# Side-chain replacements in a minibinder against a bacterial ester cyclase

The target was a bacterial ester cyclase, or possibly one domain of it. Its binding site lay across several β-strands, bordered by a loop and a helix. The binder was a helical miniprotein of 86 residues.

Target sequence: MSASQQQHTSQTELNKQIVRRFVEEVWNAGKLDVADELLAPNYIEHPSTPDESRPEEPTGPDGMKQFIKMFRGSFPDMEFTIERILAEGDEVAVHLTGRGTHLGELRGLPPTGKRVTIGGAAIHRLEQGKIMETYQVVDRLSLREQLGAPQMGDIDVE

Starting binder sequence: MEKEELLKKVEDFLKEFNIEYTEDDLKAIKKYVSELEDISSLENLLDIVNRLFIKTLRDSDNLIKFYRKYVAFFEEIIEKYGDLFR

Co-folded model of the target and the binder:
């Protein structure tokens, strides 16, 4: 090892930067092509509710872009604020607050025009500078209460 | 039996992480466990647990440790009880 190791950014700091870019550039700014840079080709977004099927194939960047695009259609002005971000080993956990207006269809619910503030969190595992998998959690109960909806699943058409 | 086991798993998760909850929260949890019959009712239960978990994360010094334990809890519930209603 050389004596010139003085300018190293730790891997945990690099991993946090990748997750910040995912939130700010992809989710907040809608720069969906950046997802190809930040997510692994075999990226997995794990189920966040029991009614989601366990994925048989990786989500990948393309699957995540489709999901984000659909979400931004429902809340075109949604902005996530990182309240806390911590890294340990190859994992990054983030606590988020999302604020937006319900202006598009959401799982069968027509737009209500209501402004929402929702809490959420995620833990990401990274490998070689790319996000490999995510477990996320959202305060869906608060979302339903703010939208005046009894159940997200109850809005499904036949 | 499954319902008593599920209630205990939820209560143990809340206690292990010192997750604060009101009497109304506990009533809701017990109600949703007692009424558990399909994936939608399991979702209602988990929505309450998720709210409490997220609220705890705002003030936690051990965000990653809590999250790893939450992931283990969530996956166990999905595997044991999600498949029950498929």
């Amino acid at each position: 090892m050389s004596a010139s190791q003085q300018q190293h950014t730790s891997q945990t700091e690099l991993n946090k930067q990748i997750v910040r870019r995912f939130v700010e550039e992809v989710w907040n700014a809608g720069k969906l092509d950046v997802a190809d840079e930040l997510l692994a080709p075999n990226y997995i977004e794990h189920p966040s509710t029991p009614d989601e099927s366990r994925p048989e194939e990786p989500t990948g960047p393309d699957g995540m872009k489709q999901f984000i695009k659909m979400f931004r259609g429902s809340f075109p002005d949604m902005e996530f604020t990182i309240e806390r971000i911590l890294a340990e080993g190859d994992e990054v956990a983030v606590h988020l607050t999302g604020r937006g207006t319900h202006l598009g269809e959401l799982r069968g619910l027509p737009p209500t025009g209501k402004r929402v503030t929702i809490g959420g969190a995620a833990i990401h595992r990274l490998e070689q500078g790319k996000i490999m998998e995510t477990y996320q959690v959202v305060d869906r109960l608060s979302l339903r209460e703010q939208l005046g909806a009894p159940q997200m699943g109850d809005i499904d058409v036949e | 039996m499954e319902k008593e086991e599920l209630l205990k798993k939820v209560e143990d998760f809340l206690k292990e992480f010192n997750i604060e909850y009101t009497e109304d929260d506990l009533k809701a949890i017990k109600k949703y466990v007692s009424e558990l019959e399909d994936i939608s009712s399991l979702e209602n239960l988990l929505d309450i647990v998720n709210r409490l978990f997220i609220k705890t994360l705002r003030d936690s010094d051990n965000l990653i440790k809590f999250y790893r334990k939450y992931v283990a809890f969530f996956e166990e519930i999905i595997e044991k009880y999600g498949d029950l209603f498929r």

Binder helices 3 and 4 faced the site. Helix 3 ran from the target's loop at P50, past its helix at R140 to E145, toward its strand residue R84. Helix 4 returned across the target's strands, from L86 past I123 and Y135 to the same loop.

All structures and outcomes here came from computer prediction, and none from an experiment. Each round altered the best design so far, called the incumbent.

## Round 1: positions 54 and 74

With the replacements I to S at position 54 and F to Y at position 74, the design was predicted to bind much more weakly. Binder I54 had nestled against target G119, G120 and V137 to D139, while binder F74 had rested on target S48 and T49. The variant could not be placed reliably, so its contacts were unknown. Small, polar serine would plausibly leave the strand surface uncovered, although the tyrosine may have contributed. The starting design remained the incumbent.

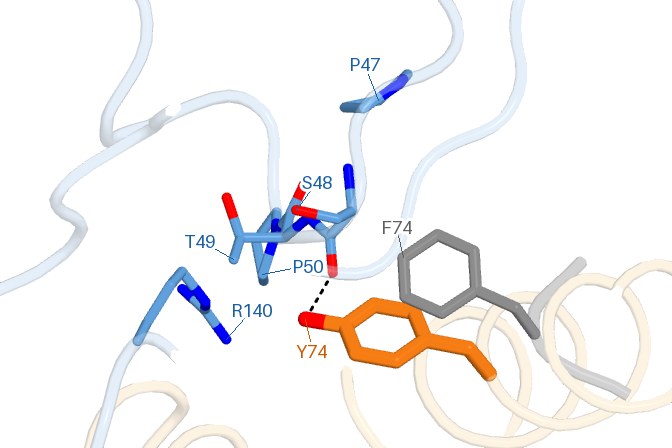
F to Y at position 74, with the old side chain in gray, the new one in orange, and target P47 to P50 and R140 in blue. Only one of the repeated predictions is pictured each time, with dashes for its possible hydrogen bonds; only those that persist from model to model count as bonds in the text.

## Round 2: positions 59 and 74

Pairing D to E at position 59 with F to Y at position 74 gave a poorer predicted binder, which was discarded. Either acid at position 59 only grazed target R84. Binder Y74 merely brushed target P47 to P50, where phenylalanine had sat against the loop. The added hydroxyl may have fitted badly, but its effect could not be separated from that of the longer acid.

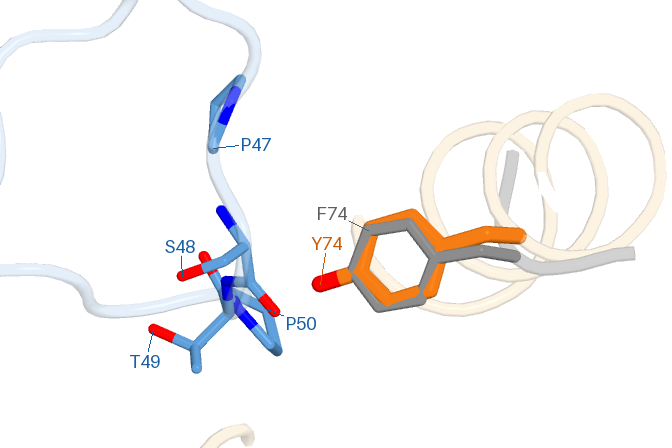
F to Y at position 74, beside target P47, S48, T49 and P50.

## Round 3: position 59

Predicted binding was weaker after D to L at position 59 alone. Binder D59 had made marginal contact with target R84, and leucine found no lasting partner. So small a change in contacts explained little, though the loss of a longer-range attraction to the arginine was one possibility. Aspartate stayed.

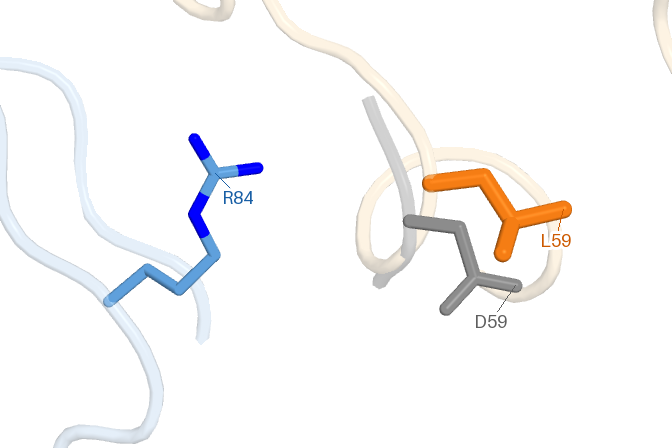
D to L at position 59, near target R84.

## Round 4: positions 57 and 78

The replacements L to Y at position 57 and I to L at position 78 made a far poorer predicted binder, and neither was kept. The backbone of binder L57 had hydrogen-bonded to target R84, whereas Y57 had no persistent contact. Position 78 still touched target P50. Elsewhere, binder F53, I54 and L63 lost contact with target V137, G119 and L86, respectively. This suggested that the bulky tyrosine had shifted the binder on the strands, without excluding a role for the leucine.

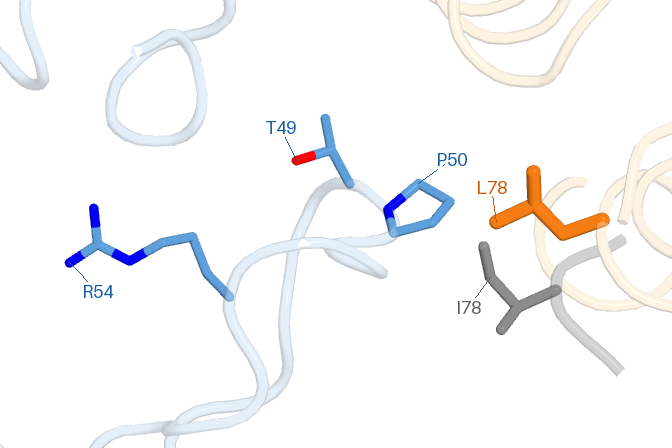
I to L at position 78, with target T49, P50 and R54.

## Round 5: position 67

The design with Y to R at position 67 was predicted to bind more weakly. Binder Y67, on helix 4, had lain against target A121 to I123 and hydrogen-bonded to the target backbone at A121, A122, Y135 and V137. Arginine kept the contact with target I123 but turned to form a salt bridge with target E91. That charge pair apparently did not make up for leaving the alanine surface, and the incumbent stood.

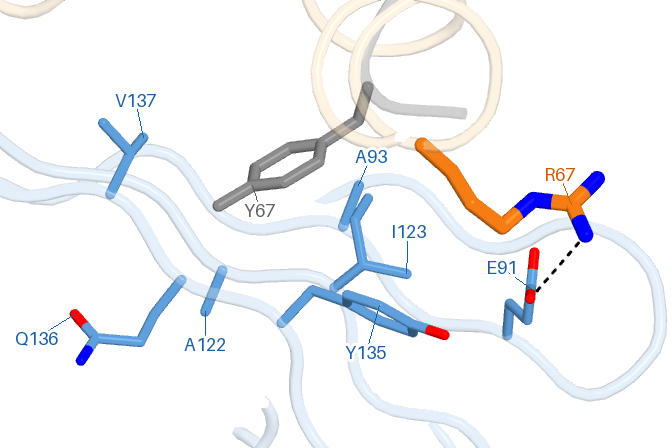
Y to R at position 67, among target E91, A122, I123 and V137.

## Round 6: position 51

The replacement R to K at position 51 left predicted binding about the same. Binder R51, on helix 3, had formed salt bridges with target D139 and E145 and leaned on target L141. The shorter lysine retained only a contact with target D139. Those bridges therefore seemed to add little, as often happens where water competes for charged groups. Without a gain, arginine stayed.

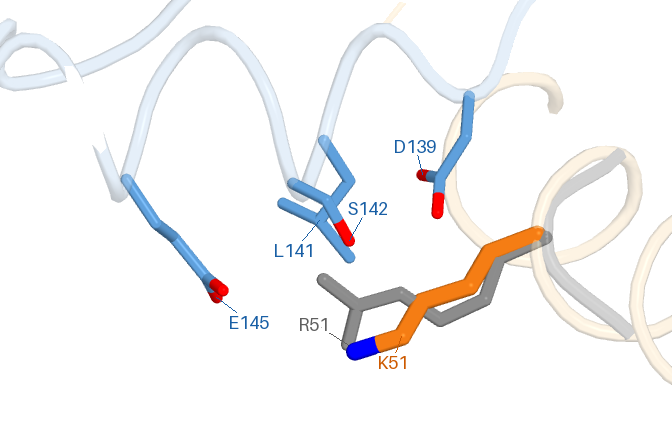
R to K at position 51, facing target D139, L141, S142 and E145.

## Round 7: position 67

A poorer predicted binder resulted from Y to N at position 67. Asparagine hydrogen-bonded to target E91 and touched target I123, but gave up tyrosine's contacts with target A121 and A122 and its bonds to the strand backbone. Binder F66 came against target I123 and V137, evidently without compensating. Like arginine, this polar residue seemed a poor cover for a largely nonpolar patch, and it was dropped.

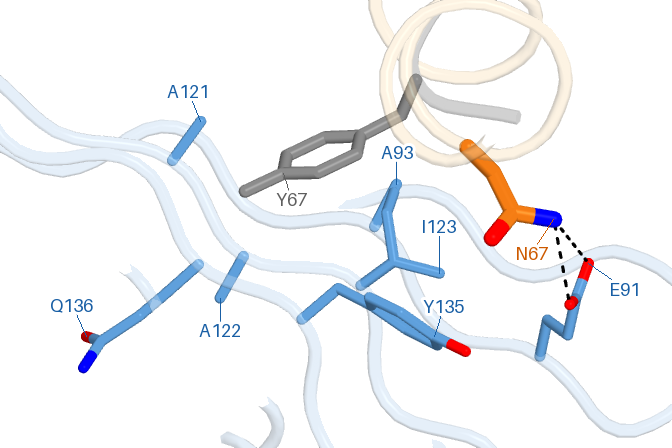
Y to N at position 67, with target E91, A121, A122 and I123.

## Round 8: positions 43 and 63

Together, E to R at position 43 and L to F at position 63 made little difference to predicted binding. Binder E43 had paired with target R140 while lying near the like-charged target D51. Arginine reversed this, bridging to target D51 and D154 but approaching target R140, so attraction still came with repulsion. Binder F63 kept leucine's contacts with target L86 and A93 and also reached R84, V94 and H95. The broader contact brought no net gain, and the incumbent was unchanged.

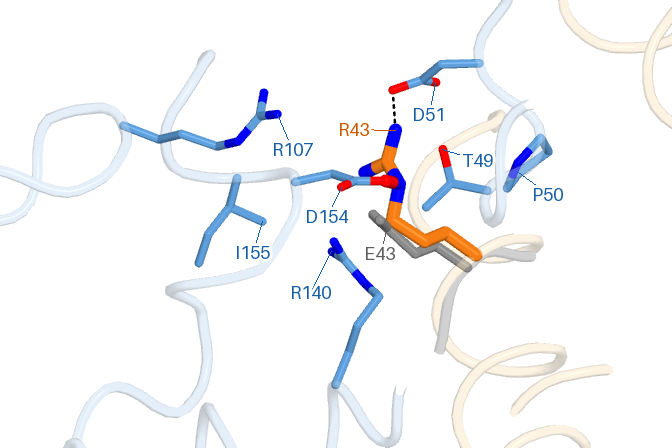
E to R at position 43, among target T49, D51, R140 and D154.

## Round 9: positions 63 and 75

Predicted binding held roughly steady with L to I at position 63 and E to K at position 75. Binder I63 stayed on target L86 and A93 and added target R84 and V94. Binder K75 still lay against target Y135 but lacked glutamate's hydrogen bond to it. Both replacements may have been tolerated, or their effects may have cancelled. Neither was adopted.

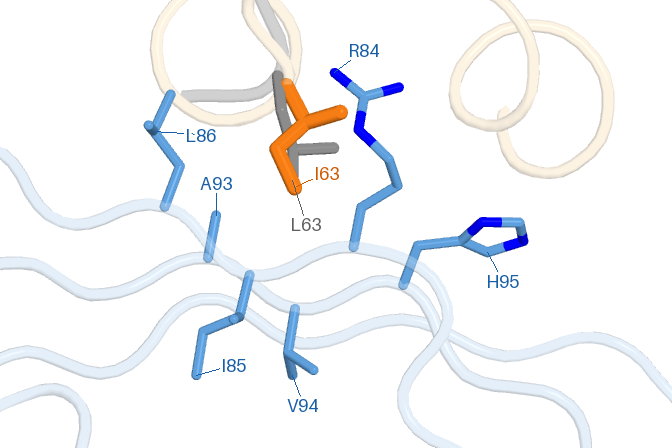
L to I at position 63, over target R84, L86, A93 and V94.

## Round 10: positions 64 and 67

With I to V at position 64 and Y to F at position 67, the design was predicted to bind more tightly. The smaller binder V64 still touched target L86 to E88, with less reach toward the neighbouring strand. Binder F67 covered target A121 to I123 and V137, without tyrosine's hydrogen bonds. A buried hydroxyl must repay the cost of shedding water, so a wholly nonpolar ring may have suited this patch better. The gain could not be assigned to either replacement alone, and both entered the new incumbent.

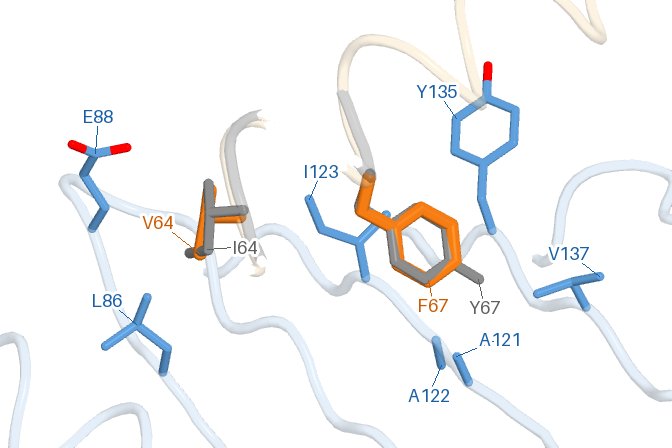
Y to F at position 67 and I to V at position 64, with target L86, E88, A121 to I123 and V137.

## Round 11: positions 63 and 74

The replacements L to V at position 63 and F to L at position 74 gave a predicted binder comparable to the new incumbent. Binder L63 had touched target R84, L86, A93 and V94, of which valine reached only L86. Binder F74 had spanned target P47 to T49, while leucine met only S48. Smaller nonpolar side chains thus appeared acceptable, at least together, but they were not retained.

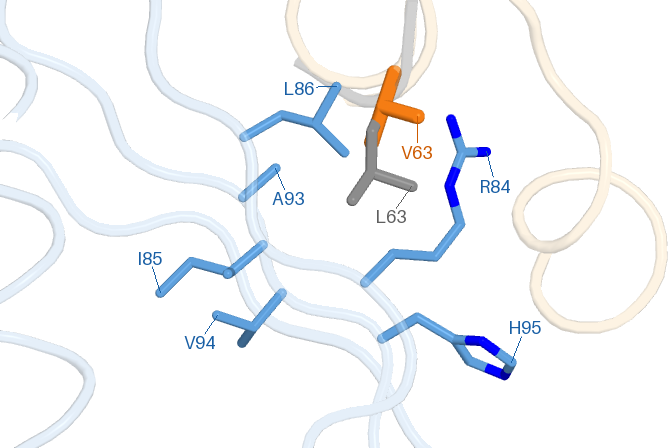
L to V at position 63, beside target R84, L86, A93 and V94.

## Round 12: position 51

Repeated in the current incumbent, R to K at position 51 again left predicted binding essentially unchanged. Lysine touched target D139 but lost the salt bridges to target D139 and E145 and the contact with target L141. This supported the inference that arginine's particular interactions were dispensable, at least while a positive charge remained. The incumbent kept R51.

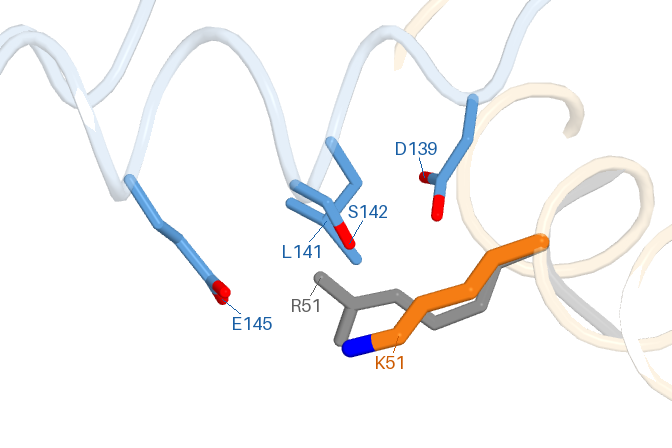
R to K at position 51, near target D139, L141, S142 and E145.

## Round 13: position 67

Predicted binding was stronger after F to M at position 67. Methionine preserved the ring's contacts with target A121 to I123 and V137 and also reached target A93. Its flexible, nonpolar chain probably followed the strand surface more closely than a rigid ring could. Elsewhere, binder L57 met target H95, binder S60 gained a hydrogen bond to target R84, and binder R51 exchanged its bridge to target D139 for a hydrogen bond to target S142. This variant became the incumbent.

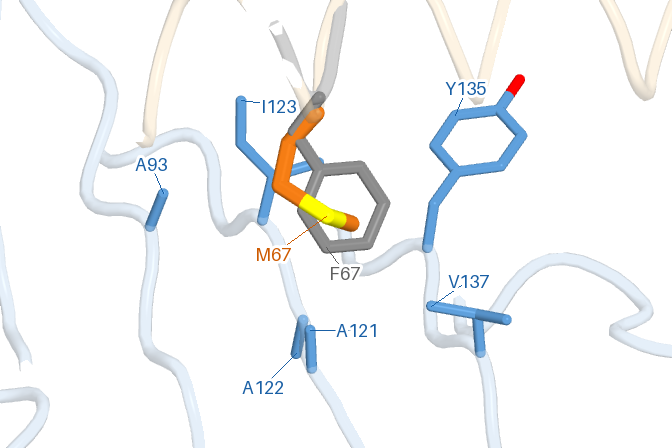
F to M at position 67, against target A93, A121 to I123 and V137.

## Round 14: positions 42 and 47

Combining L to R at position 42 with D to I at position 47 produced a much poorer predicted binder. Binder L42 had rested on target P50, which arginine only skimmed. Binder D47 had formed salt bridges with target R140 and R144, whereas isoleucine offered a nonpolar contact with target L141. Binder I39 and E43 also parted from target P50. A loosened hold on the loop, the lost charge pairing, or both could have been responsible, and the variant was set aside.

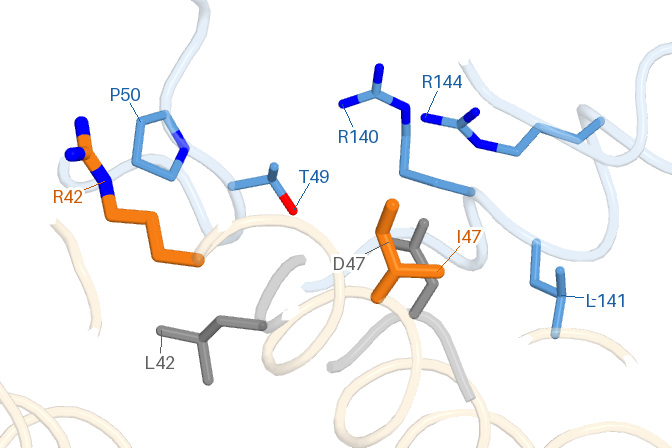
D to I at position 47 and L to R at position 42, with target P50, R140, L141 and R144.

## Round 15: position 68

The design with R to S at position 68 was predicted to bind about as tightly as the incumbent. Binder R68 had bridged to target E88 and E91 and hydrogen-bonded to the backbone of E88. Serine scarcely reached target E91 and I123. As at position 51, conspicuous salt bridges seemed to contribute little overall. Arginine remained in place.

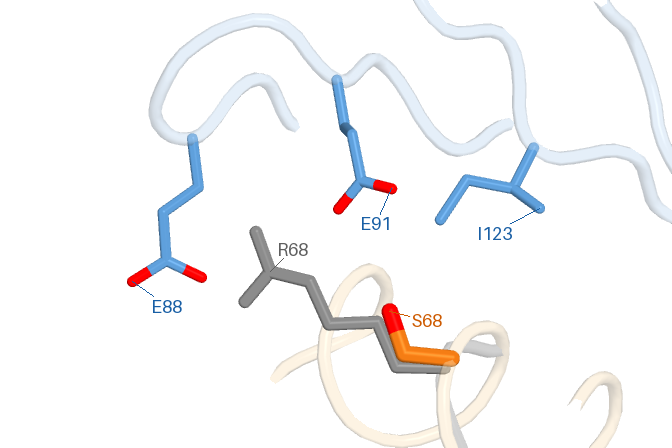
R to S at position 68, near target E88, E91 and I123.

## Round 16: positions 42 and 62

Predicted binding was far weaker with L to P at position 42 and N to A at position 62. Neither new residue held a contact, whereas binder L42 had lain on target P50 and binder N62, in the connecting loop, had brushed target L86 and E88. Binder I39 and E43 again lost target P50. Proline lacks a backbone amide hydrogen and may have distorted helix 3, although an effect of the alanine remained possible. Both were rejected.

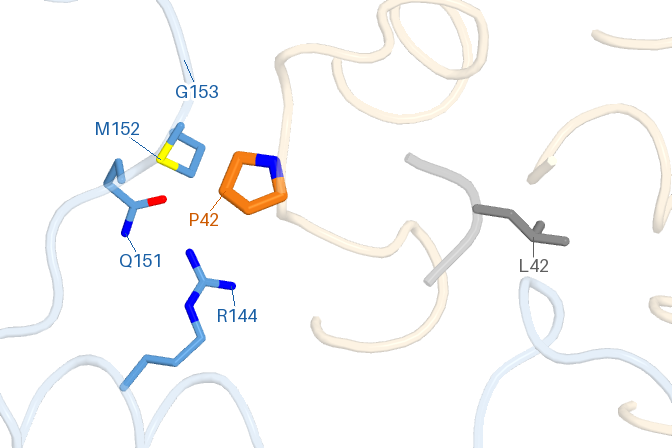
L to P at position 42, with the old binder overlaid on the new pose and target R144, Q151, M152 and G153 shown.

## Round 17: positions 67 and 78

After M to F at position 67 and I to V at position 78, the design was predicted to bind more weakly. Binder F67 did not reach target A93, and the contacts that binder R51, L57 and S60 had gained in round 13 disappeared. Binder V78 still touched target P50. Since round 13 had isolated the advantage of methionine, its removal was the likely cause, leaving valine's effect uncertain. The incumbent was retained.

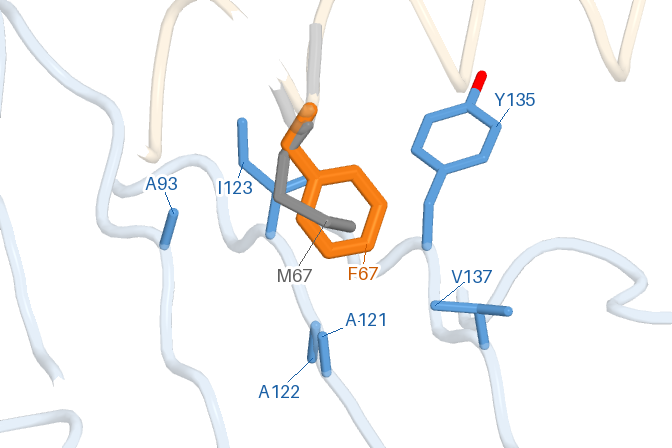
M to F at position 67, with target A93, A121 to I123 and V137.

## The final design and the target's preferences

The best design was that of round 13, a better predicted binder than the start. It carried I to V at position 64 and, by way of phenylalanine, Y to M at position 67.

Final binder sequence: MEKEELLKKVEDFLKEFNIEYTEDDLKAIKKYVSELEDISSLENLLDIVNRLFIKTLRDSDNLVKFMRKYVAFFEEIIEKYGDLFR

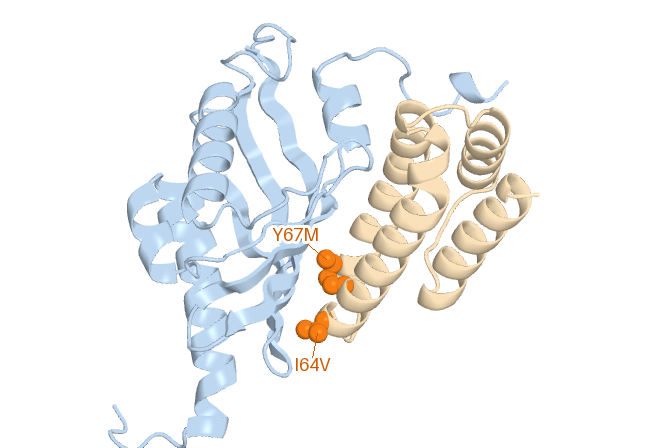
The final complex, with the target in pale blue, the binder in pale orange and the changed binder side chains V64 and M67 as orange spheres.

The predictions most clearly favored a nonpolar side chain at binder position 67, over target A93, A121 to I123 and V137. Methionine surpassed phenylalanine, while arginine and asparagine fell below tyrosine. Valine at position 64 accompanied a gain but was never tested alone.

On helix 3, the predictions favored keeping binder L42 against target P50, an acid at position 47 opposite target R140 and R144, and aliphatic residues at positions 54 and 57 over the strands. Charge or proline at 42, isoleucine at 47, serine at 54 and tyrosine at 57 all appeared in much poorer predicted binders, though always with a second replacement. Aspartate was preferred to leucine at position 59, and both designs with tyrosine at 74 lost ground.

There was more latitude at binder position 63, which appeared to accept nonpolar residues of several sizes, and at positions 51 and 68, whose salt bridges could be lost at little predicted cost. Overall, the predictions favored close nonpolar coverage of the target's strands, with helix 3 still seated against the target's P50 loop.